Mutating a nanobody against a Geminocystaceae ATP-binding protein

The target is an ATP-binding protein from Geminocystaceae, possibly a single domain of it: MEVFKQTSFIVNSDLVCLAEVLNQYETLKIDDISRQHWLECQLALAEGFTNAVRHAHKNKPKETAIEIYISVTPTSITIKIWDSGQPFNLIAFRELMGKKQDQLNTGGRGIEIIAKIADELSYERTSDQRNCLVMKKNFASVSL

The starting nanobody, numbered sequentially along its chain, is: EVQLVESGGGLVQAGGSLRLSCVASGIDVEDSPLAWYRQPPGNERDWVATIIADVANYADSVKGRFTVSRDNAKNTLYLQMNSLEPEDTATYYCWDLYNKIWGQGTLVTVSS

In silico complex, binder last:
Amino acid sequence: MEVFKQTSFIVNSDLVCLAEVLNQYETLKIDDISRQHWLECQLALAEGFTNAVRHAHKNKPKETAIEIYISVTPTSITIKIWDSGQPFNLIAFRELMGKKQDQLNTGGRGIEIIAKIADELSYERTSDQRNCLVMKKNFASVSL
Amino acid sequence: EVQLVESGGGLVQAGGSLRLSCVASGIDVEDSPLAWYRQPPGNERDWVATIIADVANYADSVKGRFTVSRDNAKNTLYLQMNSLEPEDTATYYCWDLYNKIWGQGTLVTVSS
Repeated sequence: MEVFKQTSFIVNSDLVCLAEVLNQYETLKIDDISRQHWLECQLALAEGFTNAVRHAHKNKPKETAIEIYISVTPTSITIKIWDSGQPFNLIAFRELMGKKQDQLNTGGRGIEIIAKIADELSYERTSDQRNCLVMKKNFASVSL
Repeated sequence: EVQLVESGGGLVQAGGSLRLSCVASGIDVEDSPLAWYRQPPGNERDWVATIIADVANYADSVKGRFTVSRDNAKNTLYLQMNSLEPEDTATYYCWDLYNKIWGQGTLVTVSS
């Protein structure tokens, strides 16, 4: 049976909430995932949350909800972030994903950093009129 | 072009304190996700602390004793180490999470 930890929670669209978001993430750490890989995905989570606050919710009140789901297995981390931004917020994402991976700036921020970290990345409109950013990182099994 | 240079290591008595410095070039410490690691003699590198967007996390073994901070004017990351124990003896490295660049390290020896 696959070991599986997960959490789902809602925070305000306010950068002061980043500490709570990263604390929730840390509670899911398992020994199977190296600390370096864990920190890389922590960076992706921080950038994804910041994207929701600063870009998706640019003209929205701080009380606007951001929903976060995180799941961890011995070989993967999945992060989903729902924002209440307008559909047109997907345009910049689609432009970024049209670039080849090797064209991403090493000093880039936000979505560019997430794209360098994640093995799978999407940002799509959901039926409940929200946008959902999905990022997944896979790791090799050591068990043999 | 990114370079990290650690300093401030040395010999210290158990119960003592040291402050390590990591001077960066090629990046801005203010905006960079950075970490401290240590490598005890004969062992692999162990994570000590991370700072991402002003949120710091610590390994259980150092929590409450070590503190990470930044001096943006000097482009320097600090590790304040208090209540040092012989088990803290290691070479300490700073690490740039995004660029995956290590410093050269600074040796800390804690005597009993």

All structures and binding effects here are computed rather than measured, and they may be mistaken.

Round 1. If the starting design acquires P33S in CDR1, which direction does binding move?

Result: Upward, the prediction says, and P33S is carried forward. Serine rests against target L43, as proline does. Elsewhere, binder L97 now reaches that leucine too, while binder Y98 loses its hydrogen bond to target K116. Removing the rigid proline ring may let the loops settle better around target L43.

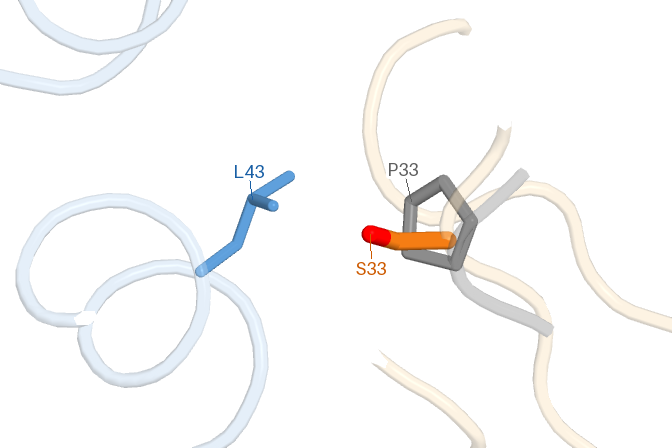
P33S beside target L43, with the old side chain gray, the new one orange and target residues blue. Throughout, dashed lines are the polar contacts of just the one model drawn; the text counts only contacts that most of the models share.

Round 2. With D31K in CDR1, would you call the binder stronger or weaker?

Result: Neither; predicted binding is comparable, and the running best keeps D31. The aspartate only grazes target R109, and lysine finds no lasting partner, which may be why reversing the charge matters so little.

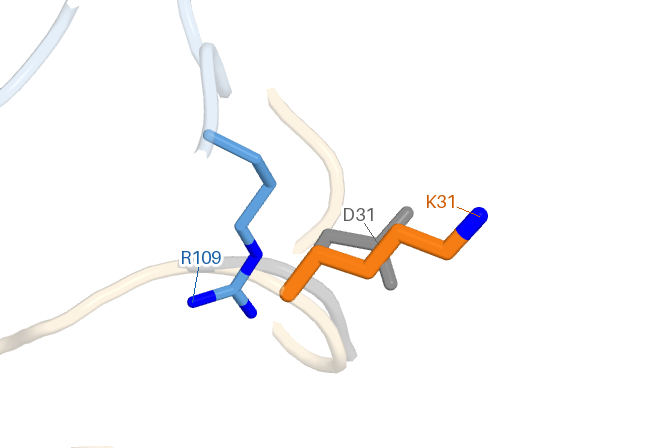
D31K with target R109.

Round 3. Should you expect K100N in CDR3 to boost binding?

Result: No, expect a steep decline, so K100 stays. Lysine forms a salt bridge with target E40, whereas the asparagine variant cannot be placed reliably on the target. A shorter, neutral side chain cannot supply that charge pairing, which probably helps anchor the nanobody.

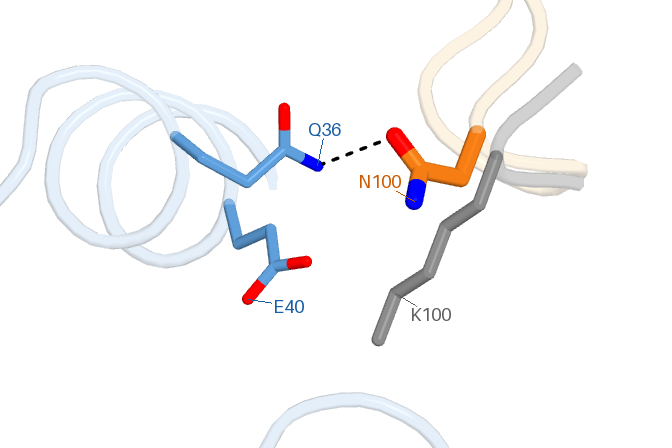
K100N with target Q36 and E40.

Round 4. Suppose the running best acquires N57L in CDR2. Which way does binding go?

Result: Predicted binding rises, and N57L joins the running best. Both side chains merely brush target L22, N23 and Q42, but binder I52 now leans on target L22. A nonpolar residue of similar size may suit the edge of this hydrophobic patch better than an amide does.

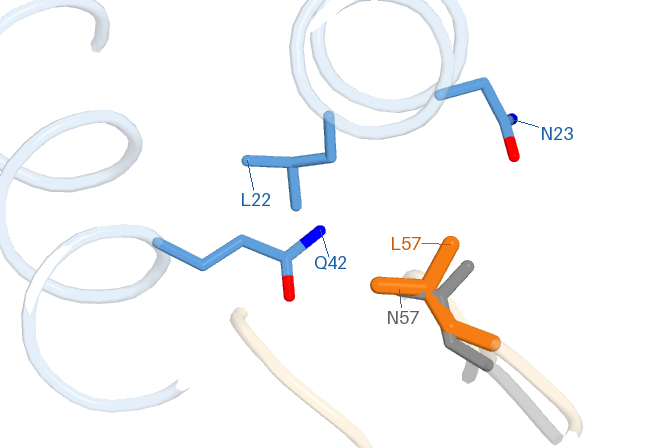
N57L with target L22, N23 and Q42.

Round 5. Does L57E, at the same position, make a stronger or weaker binder?

Result: Weaker, as modelled, so L57 remains. In place of leucine's light contacts, glutamate hydrogen bonds to target Q42, but it also brings a negative charge close to target E26. Binder Y37 loses touch with target L39 as well. The repulsion and lost packing plausibly outweigh the new bond.

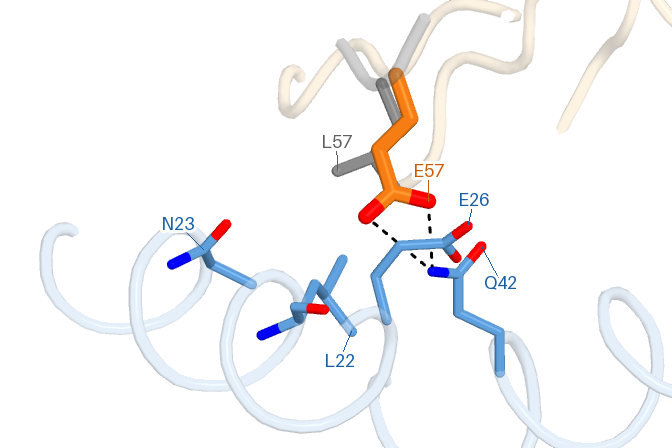
L57E with target L22, N23, E26 and Q42.

Round 6. Is L97F in CDR3 likely to boost binding?

Result: No, a large drop is predicted, and the mutation is set aside. Leucine sits against target L39 and L43, while phenylalanine meets target E40 and L43. Binder Y37 and T50 also come away from target L39, and binder I52 trades target L22 for A46. Binder Y37 gains a hydrogen bond to target Q36, and binder L57 closes on target L22, but these gains do not appear to compensate. The bulky ring seems to disrupt the fit around target L39.

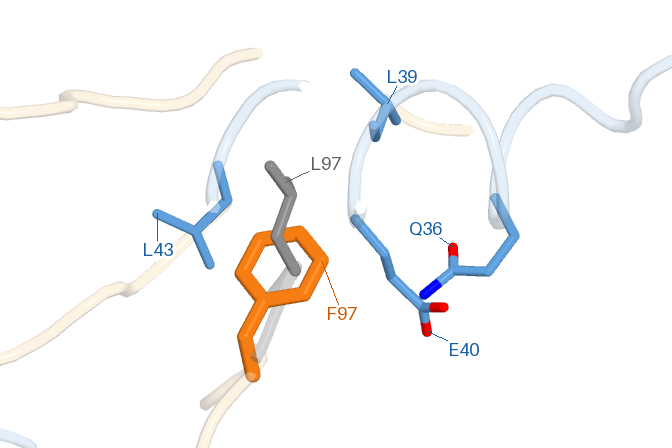
L97F with target Q36, L39, E40 and L43.

Round 7. Where does binding move if the running best takes on W95F in CDR3?

Result: Sharply downward in the prediction, so W95 is retained. Either ring lies against target Q36, though with phenylalanine binder I52 loses contact with target L22. The contacts explain little of so large a loss; perhaps tryptophan's broader ring helps hold the binder at a favorable angle.

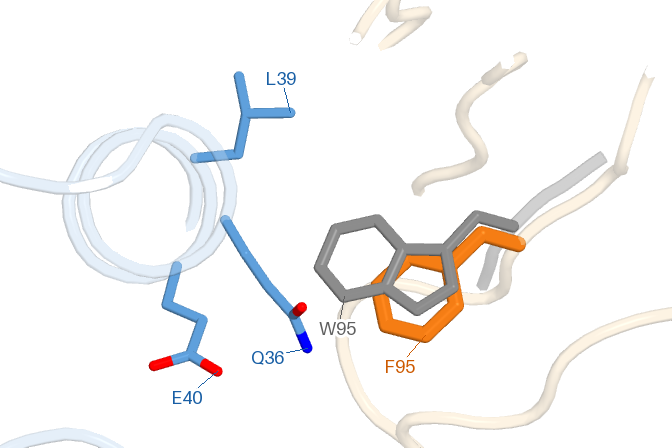
W95F with target Q36, L39 and E40.

Round 8. Would Y98D in CDR3 leave the binder stronger or weaker?

Result: Much weaker, by prediction, and Y98 stays. Tyrosine presses against target I113 and K116, while the aspartate variant has no dependable modelled position on the target. An acid might seem a natural partner for that lysine, but it lacks the broad ring that this surface apparently favors.

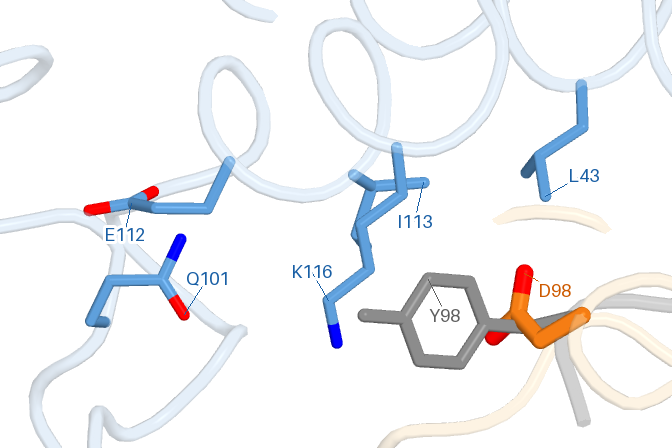
Y98D with target L43, Q101, E112, I113 and K116.

Round 9. Should you expect a boost from Y98F?

Result: No, expect a decline; the running best is unchanged. Phenylalanine keeps the contacts with target I113 and K116 and costs less than aspartate, suggesting that both ring and hydroxyl contribute. The contacts do not reveal why the hydroxyl helps, since the hydrogen bond to target K116 is already gone after round 1.

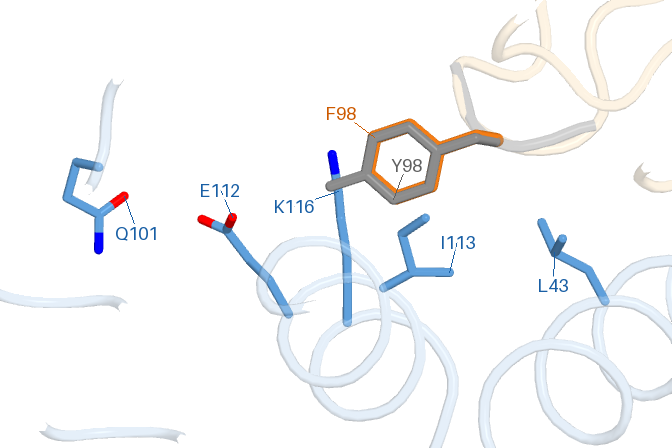
Y98F with target L43, Q101, E112, I113 and K116.

Round 10. If L57F enters CDR2, in which direction does binding shift?

Result: Computed binding goes down, so leucine is kept. Phenylalanine sits firmly against target L22, N23 and Q42, which leucine only skims, yet binder Y37 parts from target L39, as it does with L57E. The larger side chain may gain local contact at the expense of the fit elsewhere.

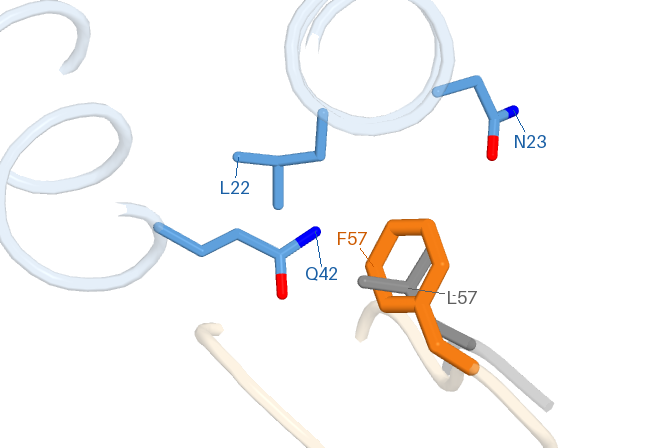
L57F with target L22, N23 and Q42.

Round 11. Would you judge a binder carrying D31S in CDR1 stronger or weaker?

Result: Neither; it is expected to bind about as well as before, and D31 remains. In this design neither aspartate nor serine holds a consistent contact with the target. Together with D31K, this suggests a tolerant position at the rim of the interface.

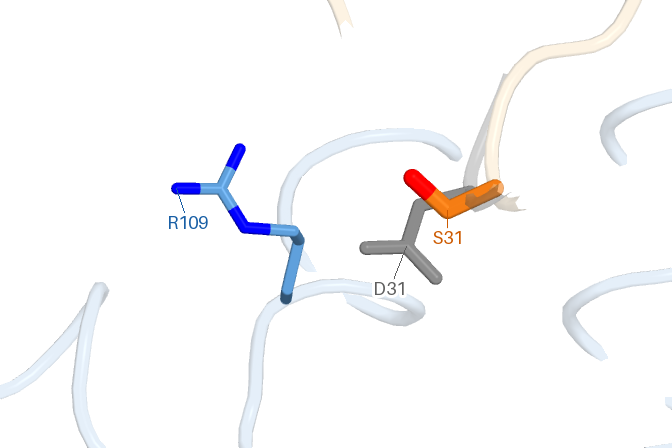
D31S with target R109.

Round 12. Can L57Y in CDR2 be expected to boost binding?

Result: No, a severe decline is expected, and L57 stays. The nanobody adopts a different pose. Instead of lying near target L22, N23 and Q42 as leucine does, tyrosine contacts target L18, A46 and E47 and hydrogen bonds to that glutamate. The original site may have too little room for a ring extended by a hydroxyl.

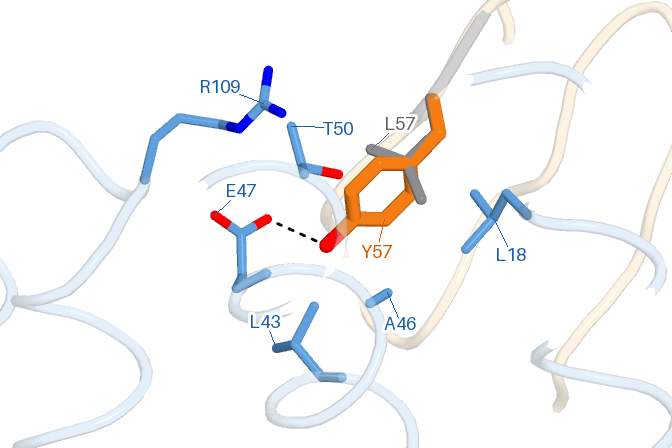
L57Y with target L18, L43, A46, E47, T50 and R109, the old binder laid onto the new pose.

Round 13. Imagine the running best with I52A in CDR2. Which way does binding move?

Result: Far downward, according to the prediction, so I52 is kept. Isoleucine nestles among target L22, Q42 and L43, and with alanine no convincing bound arrangement emerges. A lone methyl group probably leaves this largely hydrophobic space unfilled.

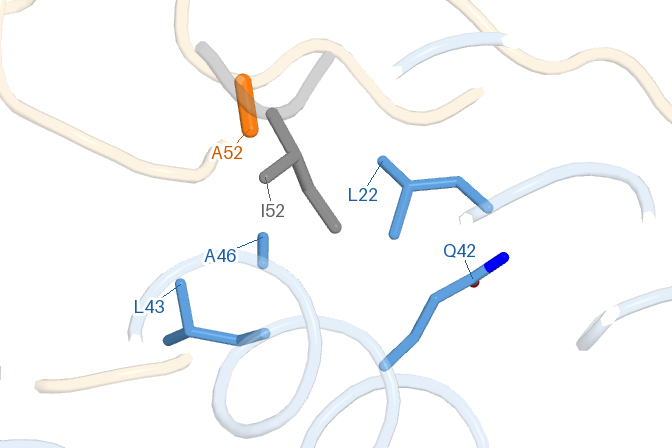
I52A with target L22, Q42, L43 and A46, the variant laid onto the earlier design's pose.

Round 14. If I52L is made instead, is the binder stronger or weaker?

Result: It is predicted to be far weaker, and I52 again stays. Leucine matches isoleucine in size and is similarly hydrophobic, yet this variant's placement is too uncertain to assign contacts. The fit against target L22, Q42 and L43 may depend on isoleucine's branching next to the backbone as well as its bulk.

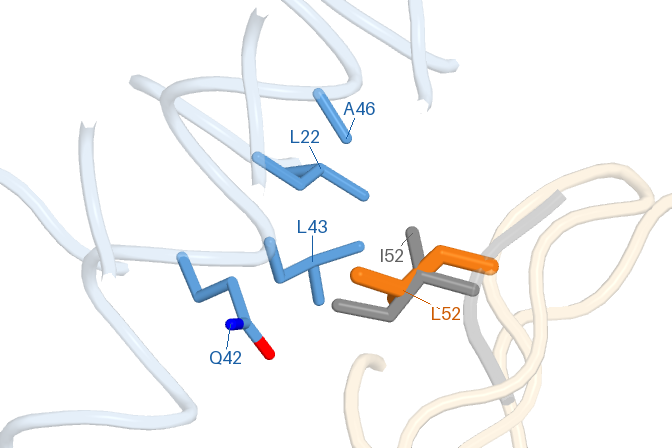
I52L with target L22, Q42, L43 and A46.

Round 15. Should you expect L97I in CDR3 to boost binding?

Result: Yes, a boost is predicted, and L97I is carried forward. Isoleucine preserves leucine's contacts with target L39 and L43 and adds target E40, although binder W47 slips off target L39. Phenylalanine also reaches target E40 but gives up L39, so the advantage may lie in extending the contact without abandoning that leucine.

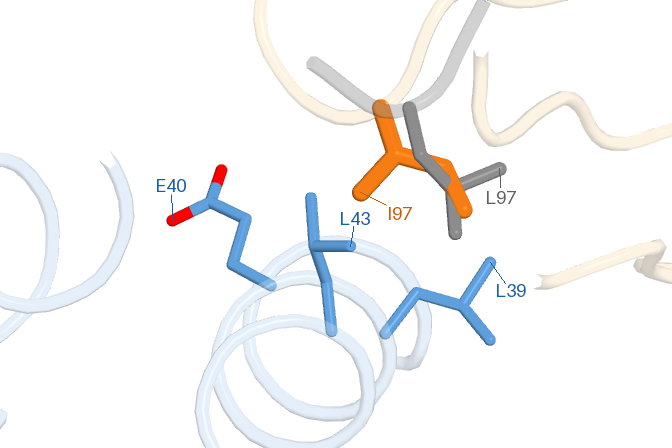
L97I with target L39, E40 and L43.

The best design overall carries P33S+N57L+L97I and is predicted to bind far better than the start, with a confidently modelled interface: EVQLVESGGGLVQAGGSLRLSCVASGIDVEDSSLAWYRQPPGNERDWVATIIADVALYADSVKGRFTVSRDNAKNTLYLQMNSLEPEDTATYYCWDIYNKIWGQGTLVTVSS

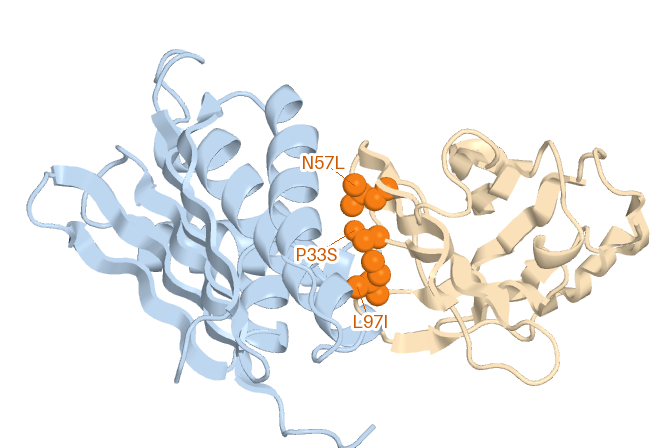
The whole final complex, with the target pale blue, the binder pale orange and the side chains that differ from the start as orange spheres.

For this target, the predictions favor a closely fitted nonpolar surface over its helical residues L22, L39 and L43. On the binder, that means isoleucine at both 52 and 97, where even leucine does less well. They also favor tryptophan at 95 against target Q36 and L39, tyrosine at 98 against target L43, I113 and K116, and lysine at 100 to pair with target E40. Serine is preferred to proline at binder position 33, and a medium-sized, nonpolar leucine fares best of the residues tried at 57. Binder V55 and framework residues Y37, W47 and T50 also line the interface, though their preferences are untested, while position 31 accepts either charge or none.

The predictions argue against aromatic rings at binder positions 57 and 97, a negative charge near target E26, smaller side chains at binder positions 52, 95 and 98, and loss of the positive charge at 100. They favor keeping the fit around the target's leucines over adding a contact or hydrogen bond that disturbs it.